User: The target is a ricin B lectin domain-containing protein from Streptosporangiales, possibly just one domain of it: MRLCTTLRTTARAAASCAVTAIALTALSAPSAVADTGPPHGGGHGGGHDGGHDGGIVEIQTHADKCFDVAGISAEDRAPIIQFGCDEEVHQRFKIRRLPDGSVAIQTFSGKCLDILHGSPDDGAPLVQFRCHLNPNQRFRFAPASRGRVEIRTLAGKCLDVRGGSLDDGTPIVQFRCHGGANQRFHLASEPWSGM

The starting binder is a nanobody, numbered sequentially along its chain: EVQLVESGGGVVQPGGSLRLSCAASGSISSFNQVAWYRQAPGKQRELVALIRSSGGTYSADSVKGRFTISRVNAKDTVYLQMNSLRPEDTALYYCYMARVVGRDVDTYWGQGTLVTVSS

The two are predicted to dock like this:
Amino acid sequence: MRLCTTLRTTARAAASCAVTAIALTALSAPSAVADTGPPHGGGHGGGHDGGHDGGIVEIQTHADKCFDVAGISAEDRAPIIQFGCDEEVHQRFKIRRLPDGSVAIQTFSGKCLDILHGSPDDGAPLVQFRCHLNPNQRFRFAPASRGRVEIRTLAGKCLDVRGGSLDDGTPIVQFRCHGGANQRFHLASEPWSGM
Amino acid sequence: EVQLVESGGGVVQPGGSLRLSCAASGSISSFNQVAWYRQAPGKQRELVALIRSSGGTYSADSVKGRFTISRVNAKDTVYLQMNSLRPEDTALYYCYMARVVGRDVDTYWGQGTLVTVSS
Repeated sequence: MRLCTTLRTTARAAASCAVTAIALTALSAPSAVADTGPPHGGGHGGGHDGGHDGGIVEIQTHADKCFDVAGISAEDRAPIIQFGCDEEVHQRFKIRRLPDGSVAIQTFSGKCLDILHGSPDDGAPLVQFRCHLNPNQRFRFAPASRGRVEIRTLAGKCLDVRGGSLDDGTPIVQFRCHGGANQRFHLASEPWSGM
Repeated sequence: EVQLVESGGGVVQPGGSLRLSCAASGSISSFNQVAWYRQAPGKQRELVALIRSSGGTYSADSVKGRFTISRVNAKDTVYLQMNSLRPEDTALYYCYMARVVGRDVDTYWGQGTLVTVSS
């Protein structure tokens, strides 16, 4: 009883040894690293052509739809979904290059795209969250076919339109990279119309 | 200021149906997104369903196929038809509307209507 129960309880506490995550967040918060990264790795739209550093983009999916902050929400944990492109603020993202060569991707509310709970697992949701720039808010662009990019997570996985669906409202998740069309995105530079 | 007032909550048995209404004090035709959220005790508020001015919709996986959002702009009213209710649908349900004004987003929340699903 006590050994088995205690071990299971300690194993959950040790598995929630997000002490690793806490220690990683406290010690490895690389916000102090400046000016070290190359431009976003895709290079597709070309440096200043697309306005990558500080520029505003739509992130277009294989379904010819856009990443979308659901509900036009300004709250933490609002899901990122694919939805028909409408040229509104909740489908526009600011790419912020970080010194280690990764990027943060900022939403209209000033929050960051975030792999929920820092999970390394397939299916972990992409959300917006208060920017802390820990590893679960850092992404890398990798070139893919036809001028598209993969968006790689710290876990070495890819952002993914769940199930390859073409439907509005489909969540964007983290998933093992497999090269499928639902993991290849176009970063379209969109001048802010101010409307 | 637009005010949102929810109604239609109540106590219902599992498998039952309810229709929530959200009446706005002004025109809703200008709102880009209209939605229902819910918050169960001890949980964070979650998006249940939304409908955009273009007619496109989204529903959370937990309610897909059971809940249907609609809007009737002529009545300045939003509805949530809730079918096949389950105990886990018990929550305070909030009406939500958002619109883009220039670079700003105006957001409005109702005070909520309680839905209890219990036998």

How does it sit?

Expert: All structures here are computed rather than measured, as is every verdict on whether an edit strengthens, weakens or maintains binding. The nanobody gathers around the target's Ala70–Ile72 loop. Binder Gln33 in CDR1 and Tyr96 in CDR3 hydrogen-bond to its backbone, while Leu47 and Leu50 cover target Ala70, and Ala98 and Val105 meet target Ile72. Binder Tyr58 in CDR2 lies against target Ile81 and Gly169. Salt bridges join binder Arg45 to Glu75, Arg52 to Asp68 and Asp86, and Asp61 to Arg162.

User: What does V100Y in the binder's CDR3 do?

Expert: Computed binding goes down. Val100 only grazes target Ile72, Glu88 and Val89, and with tyrosine the design has no reliable placement. The ring may be too large for that spot. The starting design remains the parent, the best so far, on which the next edit is made.

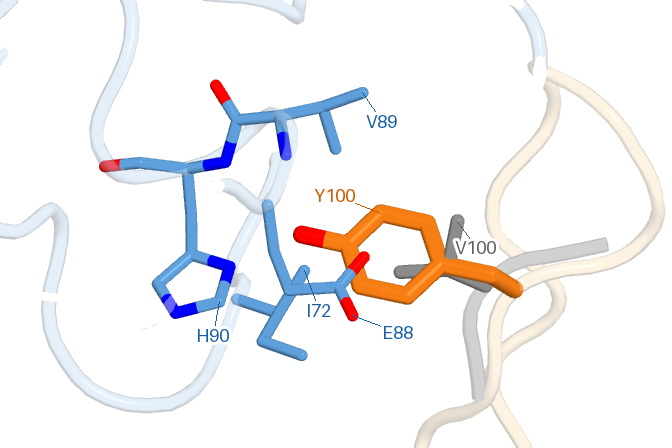
V100Y near target Ile72, Glu88, Val89 and His90, with the old side chain gray, the new one orange and target residues blue. Each close-up shows one of several predicted models, with close polar atoms joined by dashes; only those that persist from model to model count as bonds in the text.

User: And T107A, also in CDR3?

Expert: Predicted affinity rises, making this the parent. Thr107 has no lasting target contact, whereas Ala107 forms a backbone-to-backbone hydrogen bond with target Thr9. Binder Leu50 and Tyr96 also settle against Gly71, and Leu47 against Pro79, though Ala98 leaves Ile72. Any benefit from the smaller side chain is probably indirect.

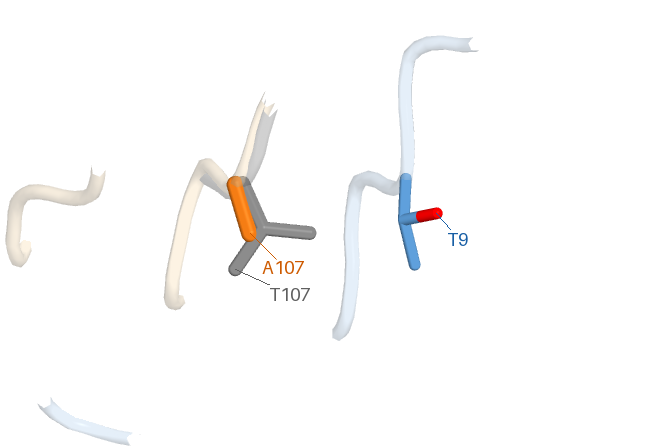
T107A beside target Thr9.

User: What about L50M/R103F?

Expert: This design is predicted to bind better, and both edits carry forward. In CDR2, Met50 keeps target Ala70 and trades Gly71 for Phe83. In CDR3, Arg103's backbone bond to target Ala13 gives way to Phe103 resting on Trp192 and Met195. The pose shifts, and binder Gln33 gains a bond to Ile72's backbone while Arg52 loses Asp86. Both new side chains suit their nonpolar neighbors, but their contributions cannot be separated.

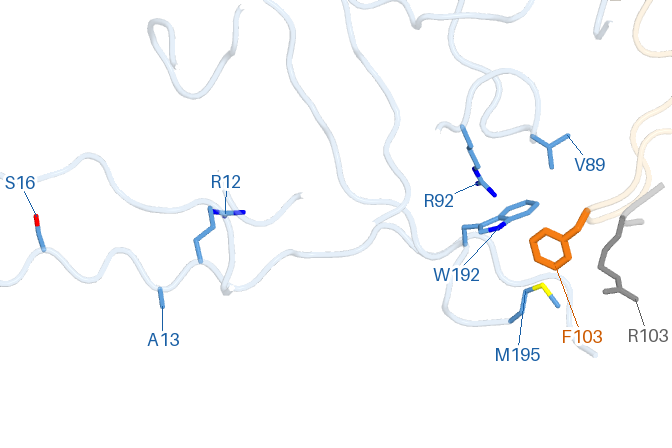
R103F with target Arg12, Ala13, Ser16, Val89, Arg92, Trp192 and Met195.

User: How does Q33L/M50Q compare?

Expert: Computed binding is about level, so the parent stays. Leu33 still touches target Gly71 and Ile72 but cannot hydrogen-bond to their backbone. In the shifted pose, Gln50 gives up Ala70 and Phe83 and bonds to Gly71's backbone instead. One amide may be standing in for the other.

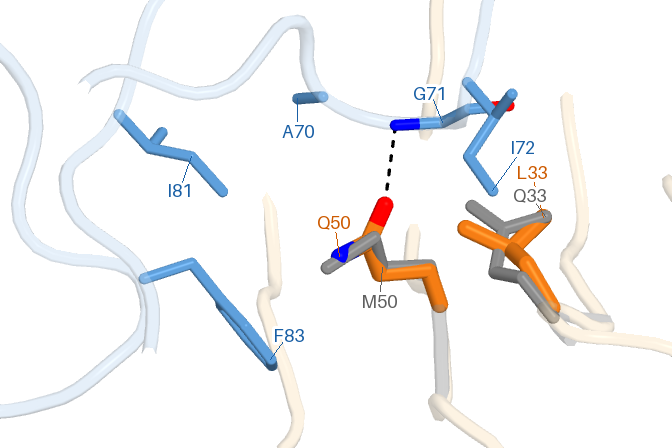
Q33L/M50Q around target Ala70, Gly71, Ile72, Ile81 and Phe83.

User: What happens with N32F in CDR1?

Expert: Predicted affinity falls sharply. The parent's Asn32 hydrogen-bonds to target Glu88. Phenylalanine cannot do that, and its rigid ring may crowd the site, but no trustworthy pose emerges to show it.

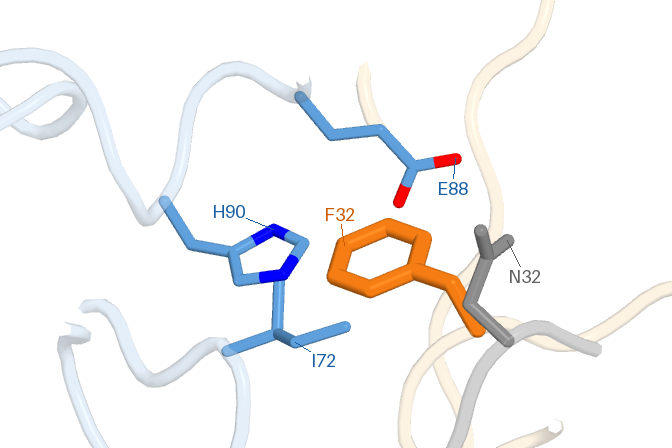
N32F near target Ile72, Glu88 and His90.

User: And N32S?

Expert: It is predicted to bind far worse. Ser32 merely brushes target Ile72 and Glu88, perhaps being too short to hold either. The binder shifts, gaining contact between Val100 and target Val89 but losing Gln33's bond to Ile72 and Leu47's contact with Gly71.

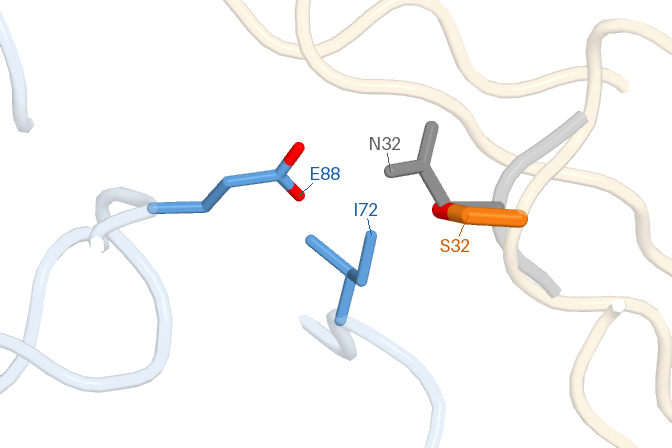
N32S beside target Ile72 and Glu88.

User: What about N32L?

Expert: Predicted affinity is essentially unchanged, and Asn32 stays. The pose moves and Gln33 again loses its bond to target Ile72, but Leu32 nestles against that residue. Nonpolar contact seems able to replace the Glu88 bond, given a side chain of roughly asparagine's size.

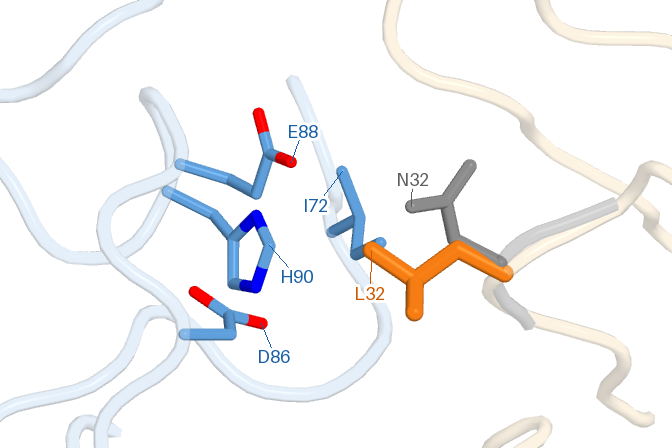
N32L among target Ile72, Asp86, Glu88 and His90.

User: What comes of Y96L/G102I in CDR3?

Expert: Computed binding goes down steeply. Tyr96's bond to the backbone of target Ile72 disappears, and Leu96 only skims Gly71. Gly102 lightly touches target Val89, while Ile102 finds no stable partner. Binder Gln33's bond to Ile72 and Ala98's contact with it also go as the pose changes. Losing glycine's flexibility could matter, but neither edit is isolated.

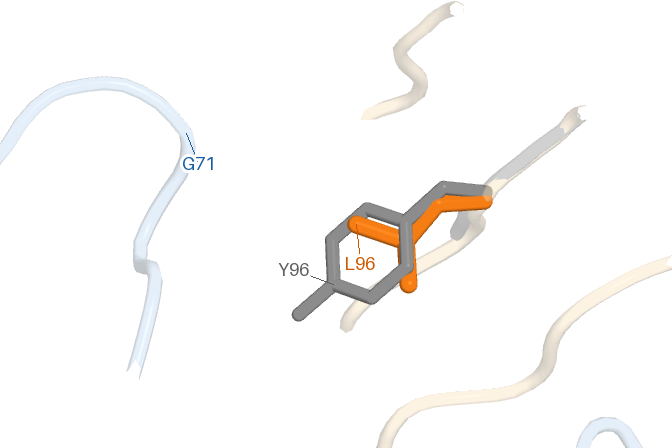
Y96L beside target Gly71.

User: And A98Y/V100H?

Expert: The design is predicted to bind much worse. In the parent, both small residues lie against target Ile72, with Val100 also meeting Glu88. With rings at these positions, no dependable pose is found. As with V100Y, limited room is a plausible reason.

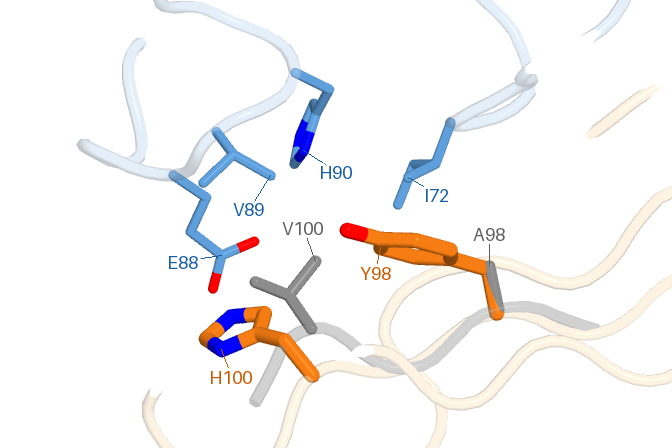
A98Y/V100H near target Ile72, Glu88, Val89 and His90.

User: How about R52H/V105I?

Expert: There is a large fall in predicted affinity. Binder Arg52 pairs with target Asp68 and leans on Phe83, while Val105 fits against Ile72 and Phe108. Histidine is shorter and mostly neutral, and isoleucine adds bulk. Either could be responsible, since the new complex is too uncertain to interpret.

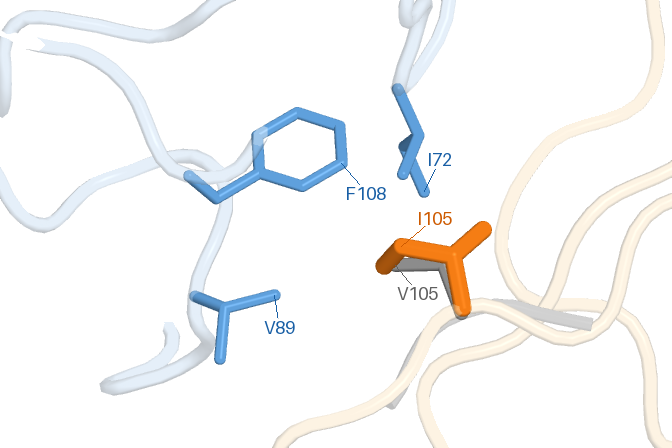
V105I near target Ile72, Val89 and Phe108.

User: What does V34G/D104N do?

Expert: Computed binding goes up, and this becomes the parent. Neither position 34 in CDR1 nor 104 in CDR3 holds the target steadily, before or after. Binder Met50 gains contact with target Gly71. Altered flexibility or the lost negative charge might help, but the contacts do not really explain the result.

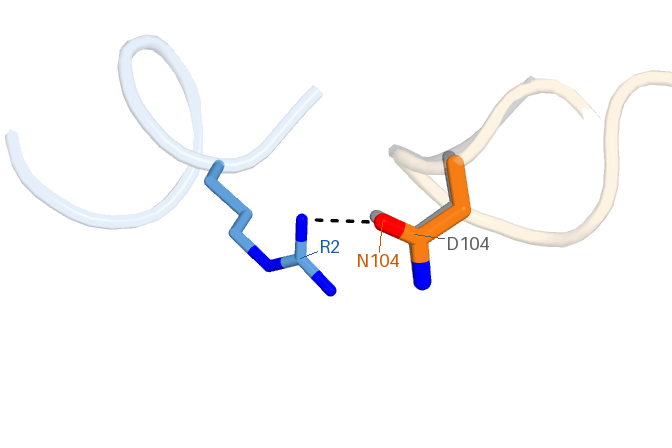
D104N with target Arg2.

User: And Q33W?

Expert: Predicted affinity drops a long way. Gln33 fits against target Gly71 and Ile72 and bonds to the backbone of both. The tryptophan design cannot be placed with confidence, suggesting that this spot has no room for so large a ring system.

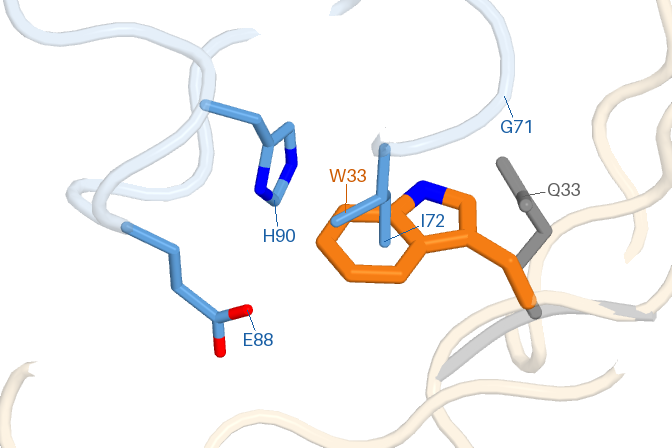
Q33W near target Gly71, Ile72, Glu88 and His90.

User: What about F103W?

Expert: It is predicted to bind about equally well, so Phe103 stays. In this parent, phenylalanine rests on target Arg2. With the pose shifted, Trp103 meets Ile56, Val89, Arg92, Ser193 and Gly194 and bonds to Ser193's backbone, while binder Gln44 bonds to Arg77. This position's partners vary between designs, which may be why the extra contacts bring no clear gain.

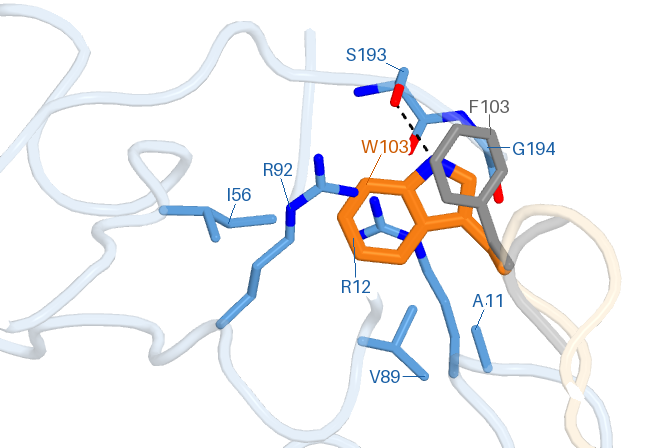
F103W among target Ala11, Arg12, Ile56, Val89, Arg92, Ser193 and Gly194.

User: How does M50S/N104D fare?

Expert: Computed binding goes down heavily. Met50 spans target Ala70, Gly71 and Phe83, whereas Ser50 hardly reaches Gly71. The binder moves, and although Gln44 bonds to target Arg77, Gln33 loses its backbone bonds and Leu47 leaves Gly71. Lost reach at 50 is a likely cause, though the restored Asp104, with no steady contact, may contribute.

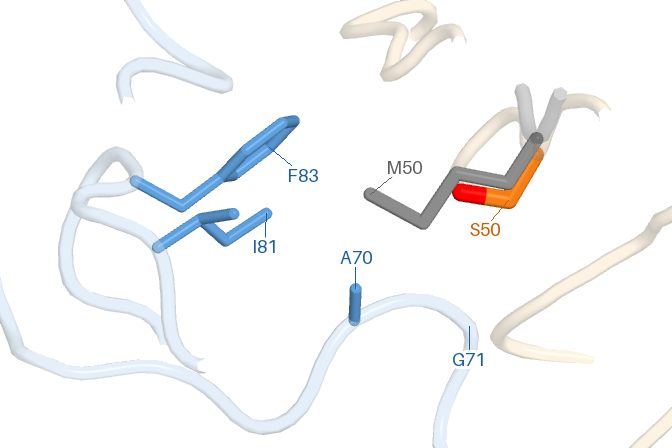
M50S with target Ala70, Gly71, Ile81 and Phe83.

User: And Q33L/G56D?

Expert: This pair is predicted to bind far worse, and it yields no credible pose. Leu33 removes the bonds to target Gly71 and Ile72, this time without Gln50 to compensate. In CDR2, Gly56 sits at the edge of target Phe83 and Asp168, where an aspartate could meet repulsion. Either or both may matter.

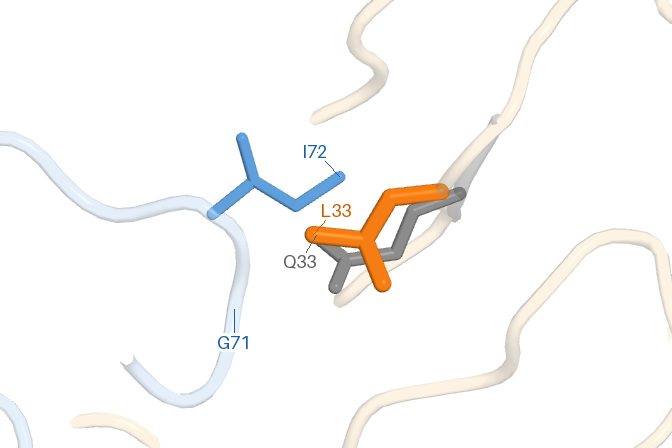
Q33L beside target Gly71 and Ile72.

User: What about T57D/Y58D in CDR2?

Expert: Predicted affinity falls greatly. Thr57 lightly touches target Phe83, Asp168 and Gly169, and Tyr58 covers Pro79, Ile81 and Gly169. The new design's placement is unresolved, but exchanging that aromatic cover for negative charges near Asp168 looks a poor match.

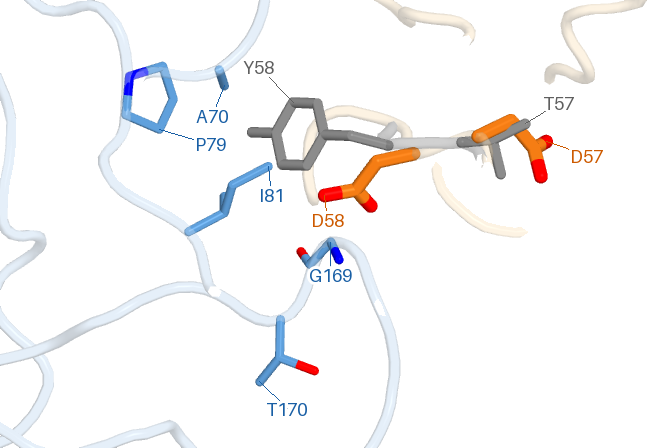
T57D/Y58D near target Ala70, Pro79, Ile81, Gly169 and Thr170.

User: And M50V/N104M?

Expert: Computed binding goes down by a wide margin. Val50 keeps target Gly71 but loses Ala70 and Phe83, and Met104 only grazes target Cys4. In the altered pose, binder Val100 gains Val89, but Leu47 leaves Gly71 and Arg52 leaves Ile72. Like serine, valine may be too short, though position 104 again changes alongside it.

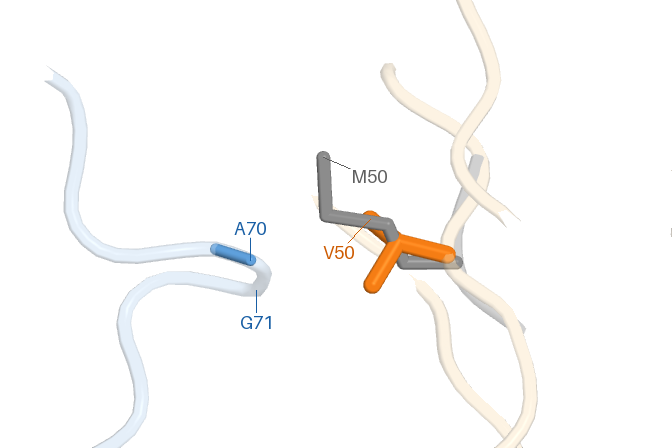
M50V beside target Ala70 and Gly71.

User: What does Y96N do?

Expert: It is predicted to bind better, and the edit is kept. Tyr96's bond to the backbone of target Ile72 is lost, and Asn96 has just a glancing contact with Gly71. As the binder shifts, Gln44 gains a bond to target Arg77, while Tyr37 loses its bond to Ser73 and Met50 leaves Gly71. These contacts do not account well for the gain, but they suggest that losing tyrosine's bond does not by itself explain Y96L/G102I.

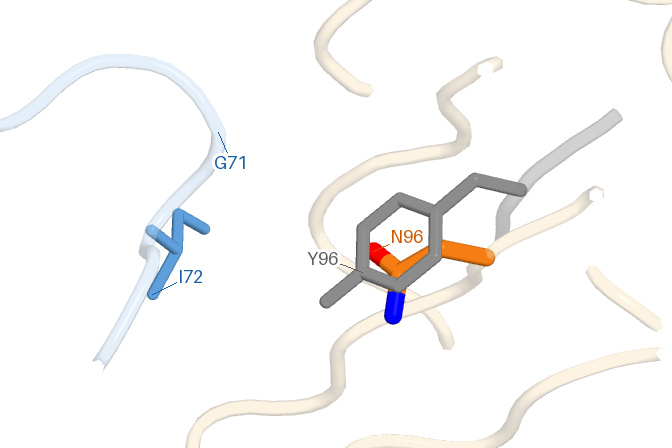
Y96N beside target Gly71 and Ile72.

User: Which design comes out best overall?

Expert: That one, carrying V34G/L50M/Y96N/R103F/D104N/T107A. It is predicted to bind far better than the start, with a confidently modelled interface. Its sequence is: EVQLVESGGGVVQPGGSLRLSCAASGSISSFNQGAWYRQAPGKQRELVAMIRSSGGTYSADSVKGRFTISRVNAKDTVYLQMNSLRPEDTALYYCNMARVVGFNVDAYWGQGTLVTVSS

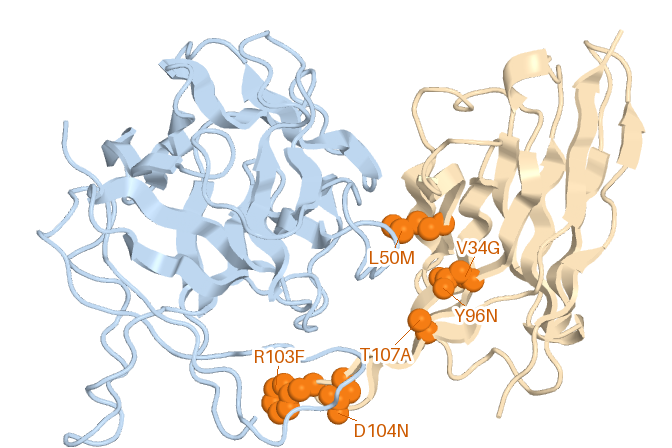
The final complex, with the target pale blue, the binder pale orange and side chains that differ from the start as orange spheres.

User: So what does this target want from a binder?

Expert: The predictions favor a close fit around target Ala70, Gly71 and Ile72. That means an amide at binder position 33 to bond with the backbone, Leu47 alongside, a long side chain such as methionine at 50 reaching Phe83, and compact nonpolar residues at 98, 100 and 105. Asparagine or leucine suits 32, and asparagine is favored over tyrosine at 96.

Around that core, the best design sets Tyr58 on target Pro79, Ile81 and Gly169, and Phe103 on Val89, Trp192 and Met195, though the partners of 103 are less certain. Binder Arg52, Arg45 and Asp61 pair with target Asp68, Glu75 and Arg162, and Gln44 bonds to Arg77. Gly34, Asn104 and Ala107 come with predicted gains, possibly indirect ones.

The predictions argue against rings at 32, 33 and 100, and against serine at 32. On the weaker evidence of paired edits, they also disfavor a ring at 98, short side chains at 50, and aspartates at 56 to 58 near the target's Asp168.